# Designing a minibinder for a Stenotrophomonas HEAT repeat protein

The target is a HEAT repeat domain-containing protein from Stenotrophomonas, possibly just one domain of it. The site is mostly helical, with hydrophobic and aromatic side chains flanked by acidic ones.

Target sequence: MDTPPFDALLGYLGQSEDHTWTQYICEHVAKGVLRRFEAHDWQRLQKMIAAQPAFWQQRCTDALGECMKPEALPLLFSQLHSSDDDSRILAAYHLQWMEVPVGPEVVDVLREILSRIPAAERAEYQEITQLLERALAAG

Starting minibinder, 68 residues: MMTEEEARTLFRVEFALKRAYQLERKNGSDSFPELLLKELQGVKDLSPDEIEYYYRLAAEDYFAAKAA

Structure prediction before any mutation:
Amino acid sequence: MDTPPFDALLGYLGQSEDHTWTQYICEHVAKGVLRRFEAHDWQRLQKMIAAQPAFWQQRCTDALGECMKPEALPLLFSQLHSSDDDSRILAAYHLQWMEVPVGPEVVDVLREILSRIPAAERAEYQEITQLLERALAAG
Amino acid sequence: MMTEEEARTLFRVEFALKRAYQLERKNGSDSFPELLLKELQGVKDLSPDEIEYYYRLAAEDYFAAKAA
């Protein structure tokens, strides 16, 4: 009997930021867990992700960016508006690497994400700047 | 329990490493050690000892995953 995929997700994301999380665990969650999600699992995730702690949102956003399912895209776009700055950065990173079409509707939030990053560190986040440039060019 | 500064530095390091992983997927594994080092060197205010530390951690994970 396979563990239900939502329960497996909860187990991998962990109970605290001290729980082990690596790029390879992220890829396993994306490809081994999220790809088993059914419609009700996606609906459940959509309802709860924004209320989760920062580490949970960051790990979940990261896995969403790796899973290559169309159901992940609305969650990634919604995570641009997360209360957690790092989750917003990760969402923009994945949207850029996935080459998702973007338009003027994301310009303001991307500018806000960049404005909250210290100026000395902004060069480290070139994917966000690139996504903003694409959003501006599309408008 | 990490301090806020330690947690922020760890996020910036992990973010840089994610770029190295993406570039490896495009370029193949032969360039990964160079990509890893280049991205870590781009994180502002990391000392040489910190760069070496994070490089070794990421390289160990990478080679362990390849051996599995």

All structures and binding effects described here are computed, not measured. Each step makes substitutions in the binder and is compared with the current lead, the best design so far.

## The first and third helices

What happens with Phe11Trp/Tyr21Gln/Ala65Asn? The set is predicted to be damaging. In the first helix, Trp11 gains a hydrogen bond to target Tyr125 but loses the contact Phe11 had with target Ile89. Gln21 no longer reaches target Tyr24, although Asn65 stays against it.

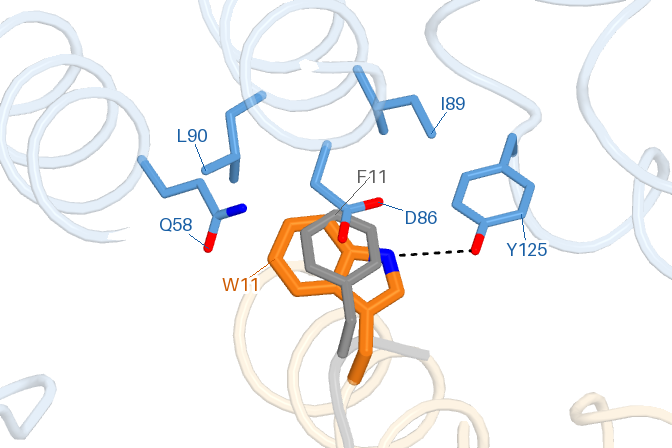
Phe11Trp near target Asp86, Ile89, Leu90 and Tyr125, with the old side chain gray, the new one orange and the target blue. The close-ups each come from a single predicted structure, whose polar contacts are dashed; the description keeps to bonds found in a majority of the models.

How does Ala64Gln/Ala65Val fare in the third helix? This pair is predicted to be advantageous and becomes the current lead. Gln64 reaches target Tyr24, and Val65 adds target Gln23 to its existing Tyr24 contact. Binder Asp61 also engages target Thr22 and Gln23, so the larger side chains probably help seat this helix.

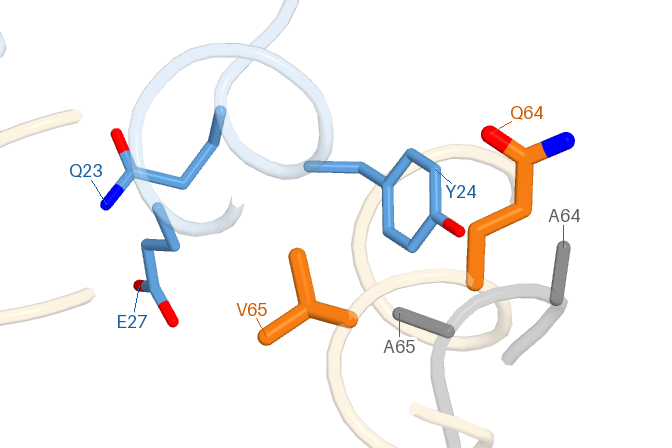
Ala64Gln/Ala65Val beside target Gln23, Tyr24 and Glu27, with the old binder laid onto the new pose.

## The middle of the first helix

What comes of Lys18Val/Arg19Asn/Gly42Asn? The prediction is severely damaging. Val18 gives up the salt bridge to target Asp62, and Asn19 trades the one to target Glu127 for a hydrogen bond to target Tyr93. Position 42 only grazes the target either way. Losing positive charge against an acidic surface is a likely cause.

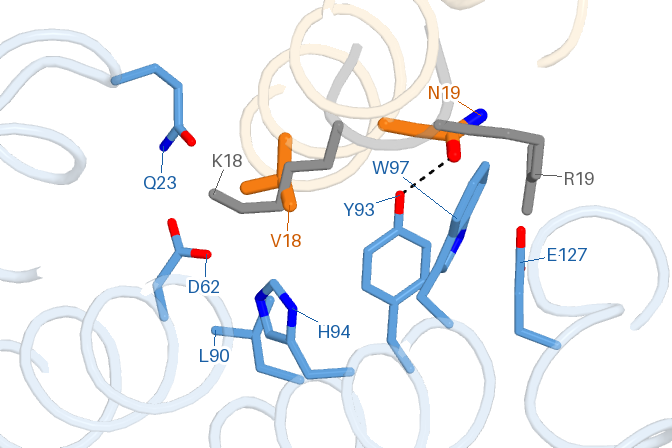
Lys18Val/Arg19Asn among target Asp62, Leu90, Tyr93 and Glu127.

And Phe15Glu/Arg19Trp/Tyr21Phe? These too are predicted to be highly damaging, and the variant cannot be placed reliably on the target. Phe15 had rested against target Ile89, Tyr93, Tyr125 and Glu127, plausibly a poor home for a negative charge, but no single substitution can be blamed.

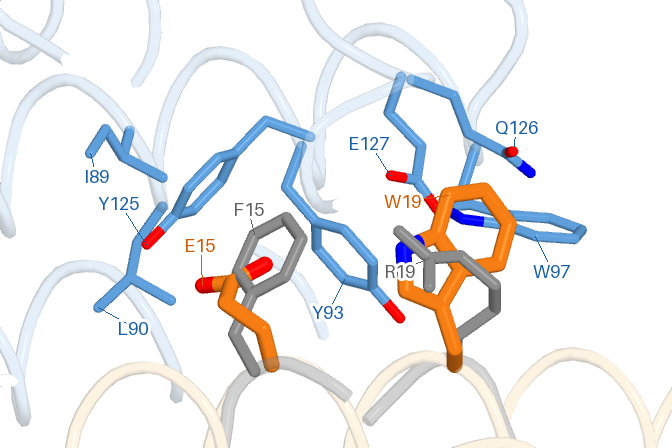
Phe15Glu/Arg19Trp laid onto the earlier design's pose, near target Ile89, Tyr93, Tyr125 and Glu127.

What does Phe15Gln do alone? It is predicted to be damaging. Glutamine keeps target Tyr93 and picks up Leu90, but lets go of Ile89, Tyr125 and Glu127. A polar amide seems a poor filling for this largely hydrophobic pocket.

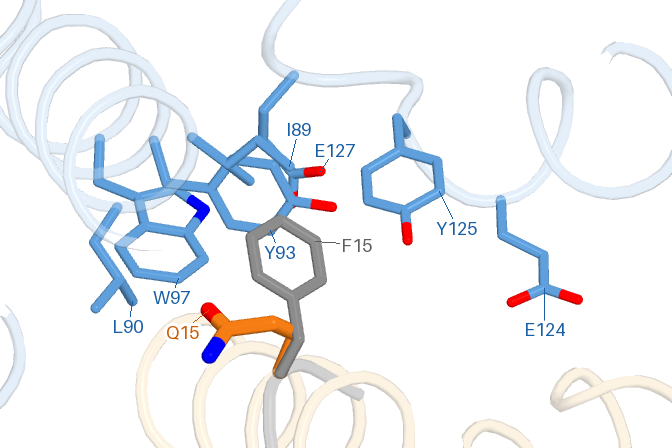
Phe15Gln with target Ile89, Leu90, Tyr93 and Tyr125.

How about Gln22Phe? It is predicted to be tolerated, with no clear gain, so the lead stands. Where binder Gln22 touched target Trp97, the ring also meets Tyr93 and His94. Broader contact does not necessarily improve a design.

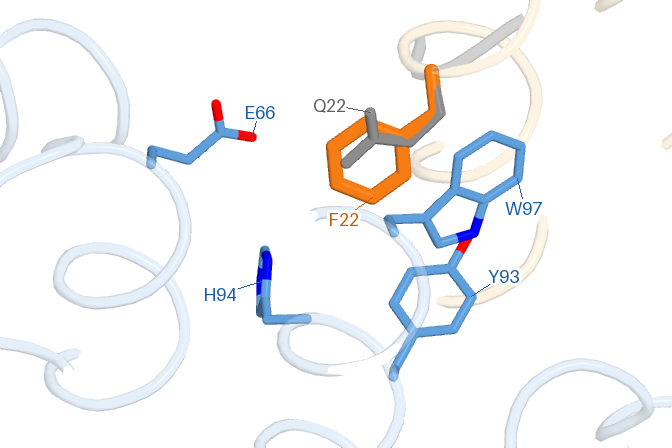
Gln22Phe beside target Tyr93, His94 and Trp97.

## The central pocket and its surroundings

Where does Phe15Leu/Arg25Lys/Asp61Gln leave things? The trio is predicted to be tolerated, about level with the lead, and is not kept. Leu15 holds target Ile89, Tyr93 and Tyr125. Lys25 retains the salt bridge to target Glu66 but not Glu27, and Gln61 drops Asp61's hydrogen bonds to the backbone of target Gln23 and Tyr24.

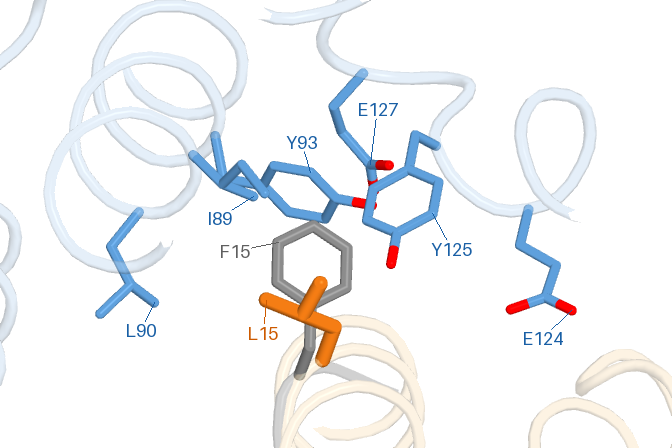
Phe15Leu among target Ile89, Tyr93 and Tyr125.

What follows from Phe11Met/Tyr21Glu/Lys44Ile? A strongly damaging effect is predicted. Met11 loses target Ile89 and Leu90, while Glu21 brings a negative charge close to target Glu66. Either could matter. Ile44, in a loop, preserves the backbone hydrogen bond to target Glu124.

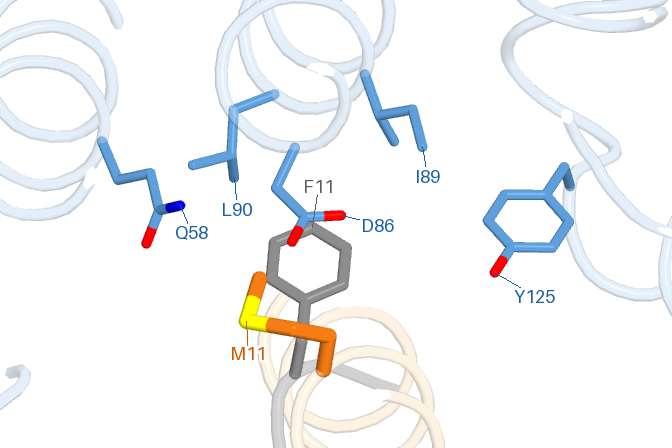
Phe11Met near target Asp86, Ile89 and Leu90.

What is the effect of Arg12Asn/Phe15Val? The pair is predicted to be damaging. Asn12 forfeits the salt bridges to target Glu121 and Glu124. Val15 contacts only target Tyr93 and may be too short to span the pocket.

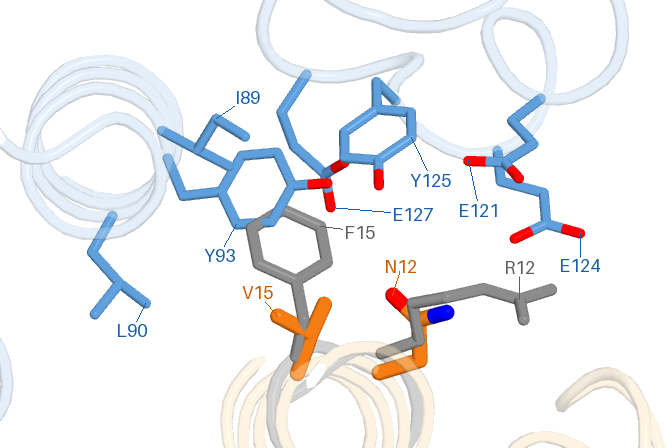
Arg12Asn/Phe15Val with target Ile89, Tyr93, Glu121 and Glu124.

How does Phe15Tyr/Asp61Glu/Gln64Leu compare? It is predicted to be essentially neutral, and the lead is unchanged. Tyr15 keeps the ring's contacts and adds a hydrogen bond to target Glu127. Glu61 preserves the hydrogen bonds to the target backbone, while Leu64 only brushes target Tyr24.

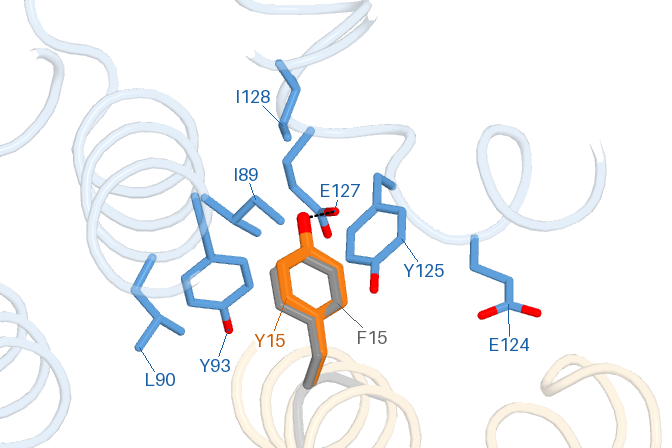
Phe15Tyr near target Ile89, Tyr93, Tyr125 and Glu127.

What does Phe15Leu do by itself? It is predicted to be advantageous and joins the lead. Leucine retains target Ile89, Tyr93 and Tyr125 while releasing Glu127, against which binder Arg19 now rests. Binder Lys18 moves from target Leu90 and Tyr93 toward Trp97, but it also did so with Phe15Gln, so that shift alone cannot explain the gain. Leucine may simply fit the hydrophobic part of the pocket better. Its earlier companions, Arg25Lys/Asp61Gln, apparently offset the benefit.

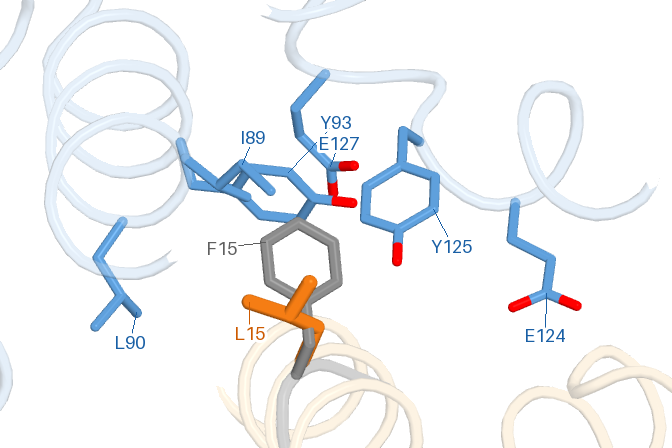
Phe15Leu with target Ile89, Tyr93, Tyr125 and Glu127.

## The acidic patches and the Thr22 to Tyr24 edge of the target

What about Arg12Met/Lys18Glu/Lys44Arg? This combination is predicted to be very damaging. Met12 abandons the salt bridges to target Glu121 and Glu124, and Glu18 replaces attraction to target Asp62 with likely repulsion from Asp62 and Glu66. A new salt bridge from Arg44 to target Glu124 does not make up the difference.

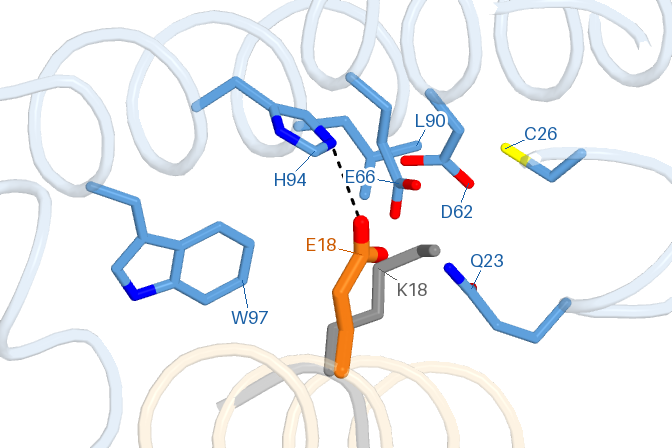
Lys18Glu near target Asp62, Glu66 and Trp97.

How does the design respond to Glu5Ala/Leu17Lys/Tyr21Phe? The set is predicted to be advantageous, and all three are carried forward. Position 5 has no lasting target contact before or after, Lys17 just skims target Thr22 and Gln23, and Phe21 lies against target Gln23 as the tyrosine did. These contacts do not explain the gain, though a more positive binder may suit the acidic site.

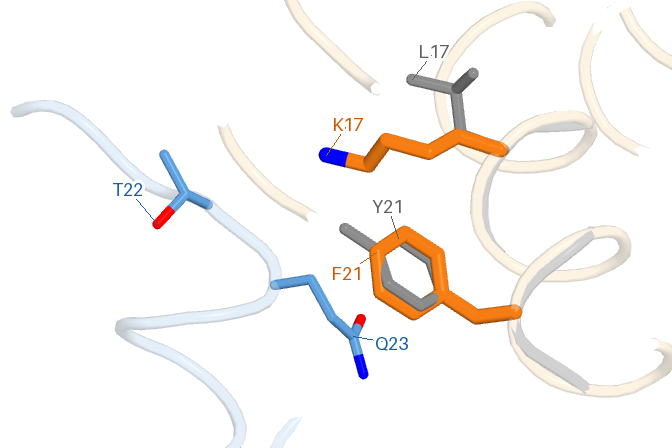
Leu17Lys/Tyr21Phe beside target Thr22 and Gln23.

What happens in the third helix with Asp61Thr/Gln64Ser? The prediction is heavily damaging. Neither new side chain holds on to the target, so the contacts with its Thr22, Gln23 and Tyr24 disappear at these positions, backbone hydrogen bonds included. Binder Val65 and Ala68 lose contacts too, suggesting that the helix loosens its grip.

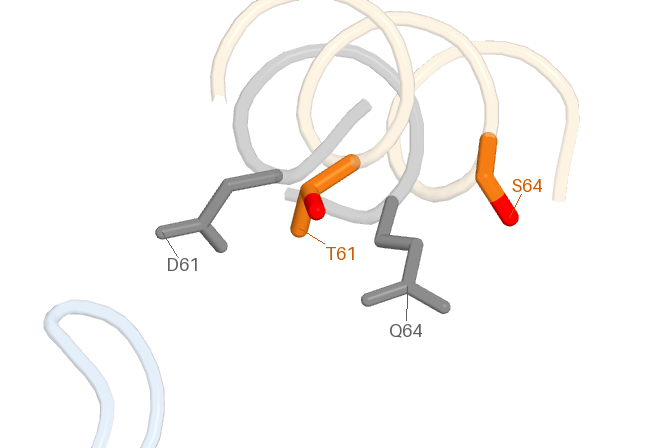
Asp61Thr/Gln64Ser with the old binder laid onto the new pose and no target residue close enough to draw.

What does Lys17Leu/Lys18His bring? It is predicted to be damaging. Leu17 falls out of contact, and His18 leans on target Tyr93, giving up the salt bridge to Asp62 and the hydrogen bond to Gln23. Histidine is usually uncharged and probably cannot stand in for lysine here.

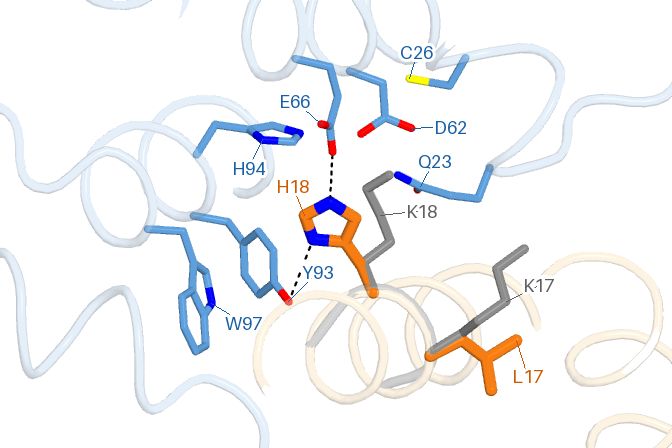
Lys17Leu/Lys18His near target Gln23, Asp62, Tyr93 and Trp97.

And Arg8Ser/Asp61Gln? Together they are predicted to be severely damaging. Ser8 loses the salt bridge to target Glu121, and Gln61 loses the hydrogen bonds to the backbone of target Gln23 and Tyr24. Both ends of the interface give something up, so the cost cannot be assigned to either alone.

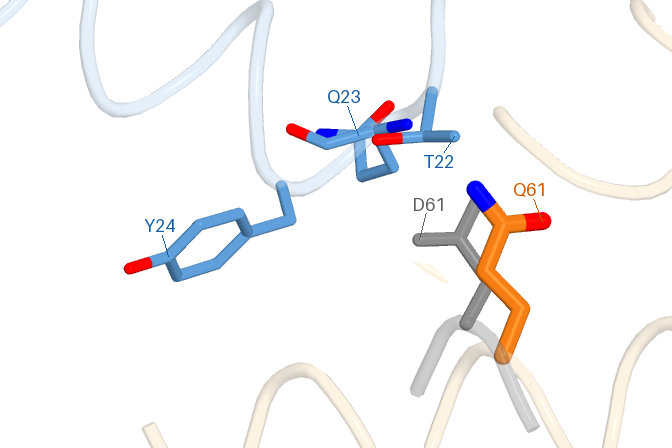
Asp61Gln beside target Thr22, Gln23 and Tyr24.

How does Arg12Gln/Gln22Gly/Gln64Arg turn out? A large damaging effect is predicted. Gln12 exchanges the salt bridges to target Glu121 and Glu124 for a hydrogen bond to Tyr125. Gly22 leaves target Trp97 and may also destabilize its own helix, while Arg64 stays against target Tyr24.

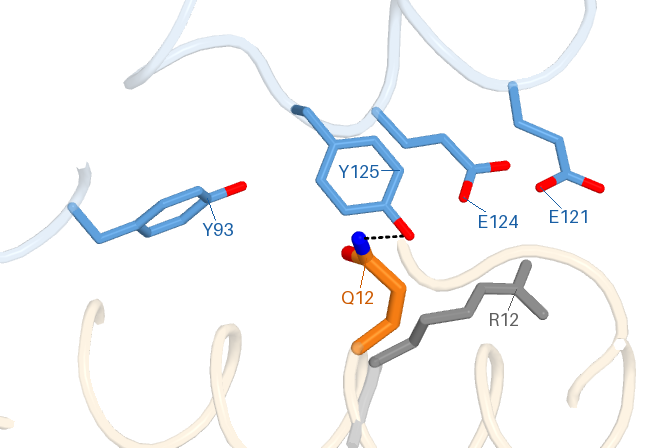
Arg12Gln with target Glu121, Glu124 and Tyr125.

What results from Phe21Lys/Val65Thr? The pair is predicted to be damaging. Lys21 forms a salt bridge with target Glu27 but leaves Gln23, and Thr65 only grazes target Gln23 and Tyr24, where valine sat snugly. This edge seems to prefer nonpolar packing to an extra charge pair.

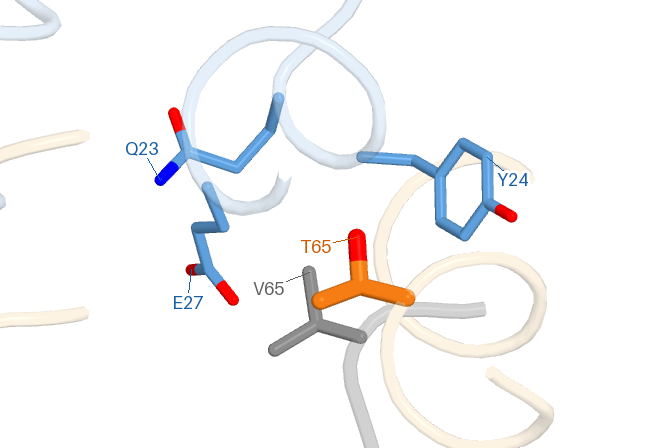
Phe21Lys/Val65Thr's position 65 substitution, beside target Gln23, Tyr24 and Glu27.

## The whole interface

The best design carries Glu5Ala/Phe15Leu/Leu17Lys/Tyr21Phe/Ala64Gln/Ala65Val. It is predicted to be far better than the start, and its interface is modelled with confidence.

Final sequence: MMTEAEARTLFRVELAKKRAFQLERKNGSDSFPELLLKELQGVKDLSPDEIEYYYRLAAEDYFQVKAA

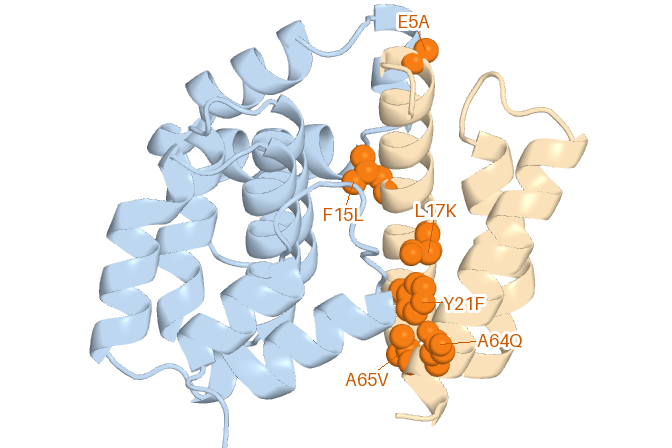
The final complex, with the target pale blue, the binder pale orange and the side chains that differ from the start as orange spheres.

The predictions favor a hydrophobic center on the binder's first helix: Phe11 against target Ile89 and Leu90, and Leu15 against target Ile89, Tyr93 and Tyr125. Position 15 also accommodates aromatic rings, whereas designs with polar, charged or shorter side chains there fare worse. Against target Trp97, binder position 22 accepts glutamine or phenylalanine.

Around that center, they favor long, positive side chains. Binder Arg8 pairs with target Glu121, Arg12 with Glu121 and Glu124, Lys18 with Asp62, Arg19 with Glu127, and Arg25 with Glu27 and Glu66. Every design that replaces binder Arg8, Arg12, Lys18 or Arg19 does worse, though always with other substitutions present.

At the target's Thr22 to Tyr24 edge, they favor aspartate or glutamate at binder position 61 to hydrogen bond with the backbone, supported by Phe21, Gln64 and Val65. The changes to avoid, by these predictions, are acids at binder positions 15, 18 and 21, shortening positions 61 and 64 together, and trading established salt bridges for neutral hydrogen bonds.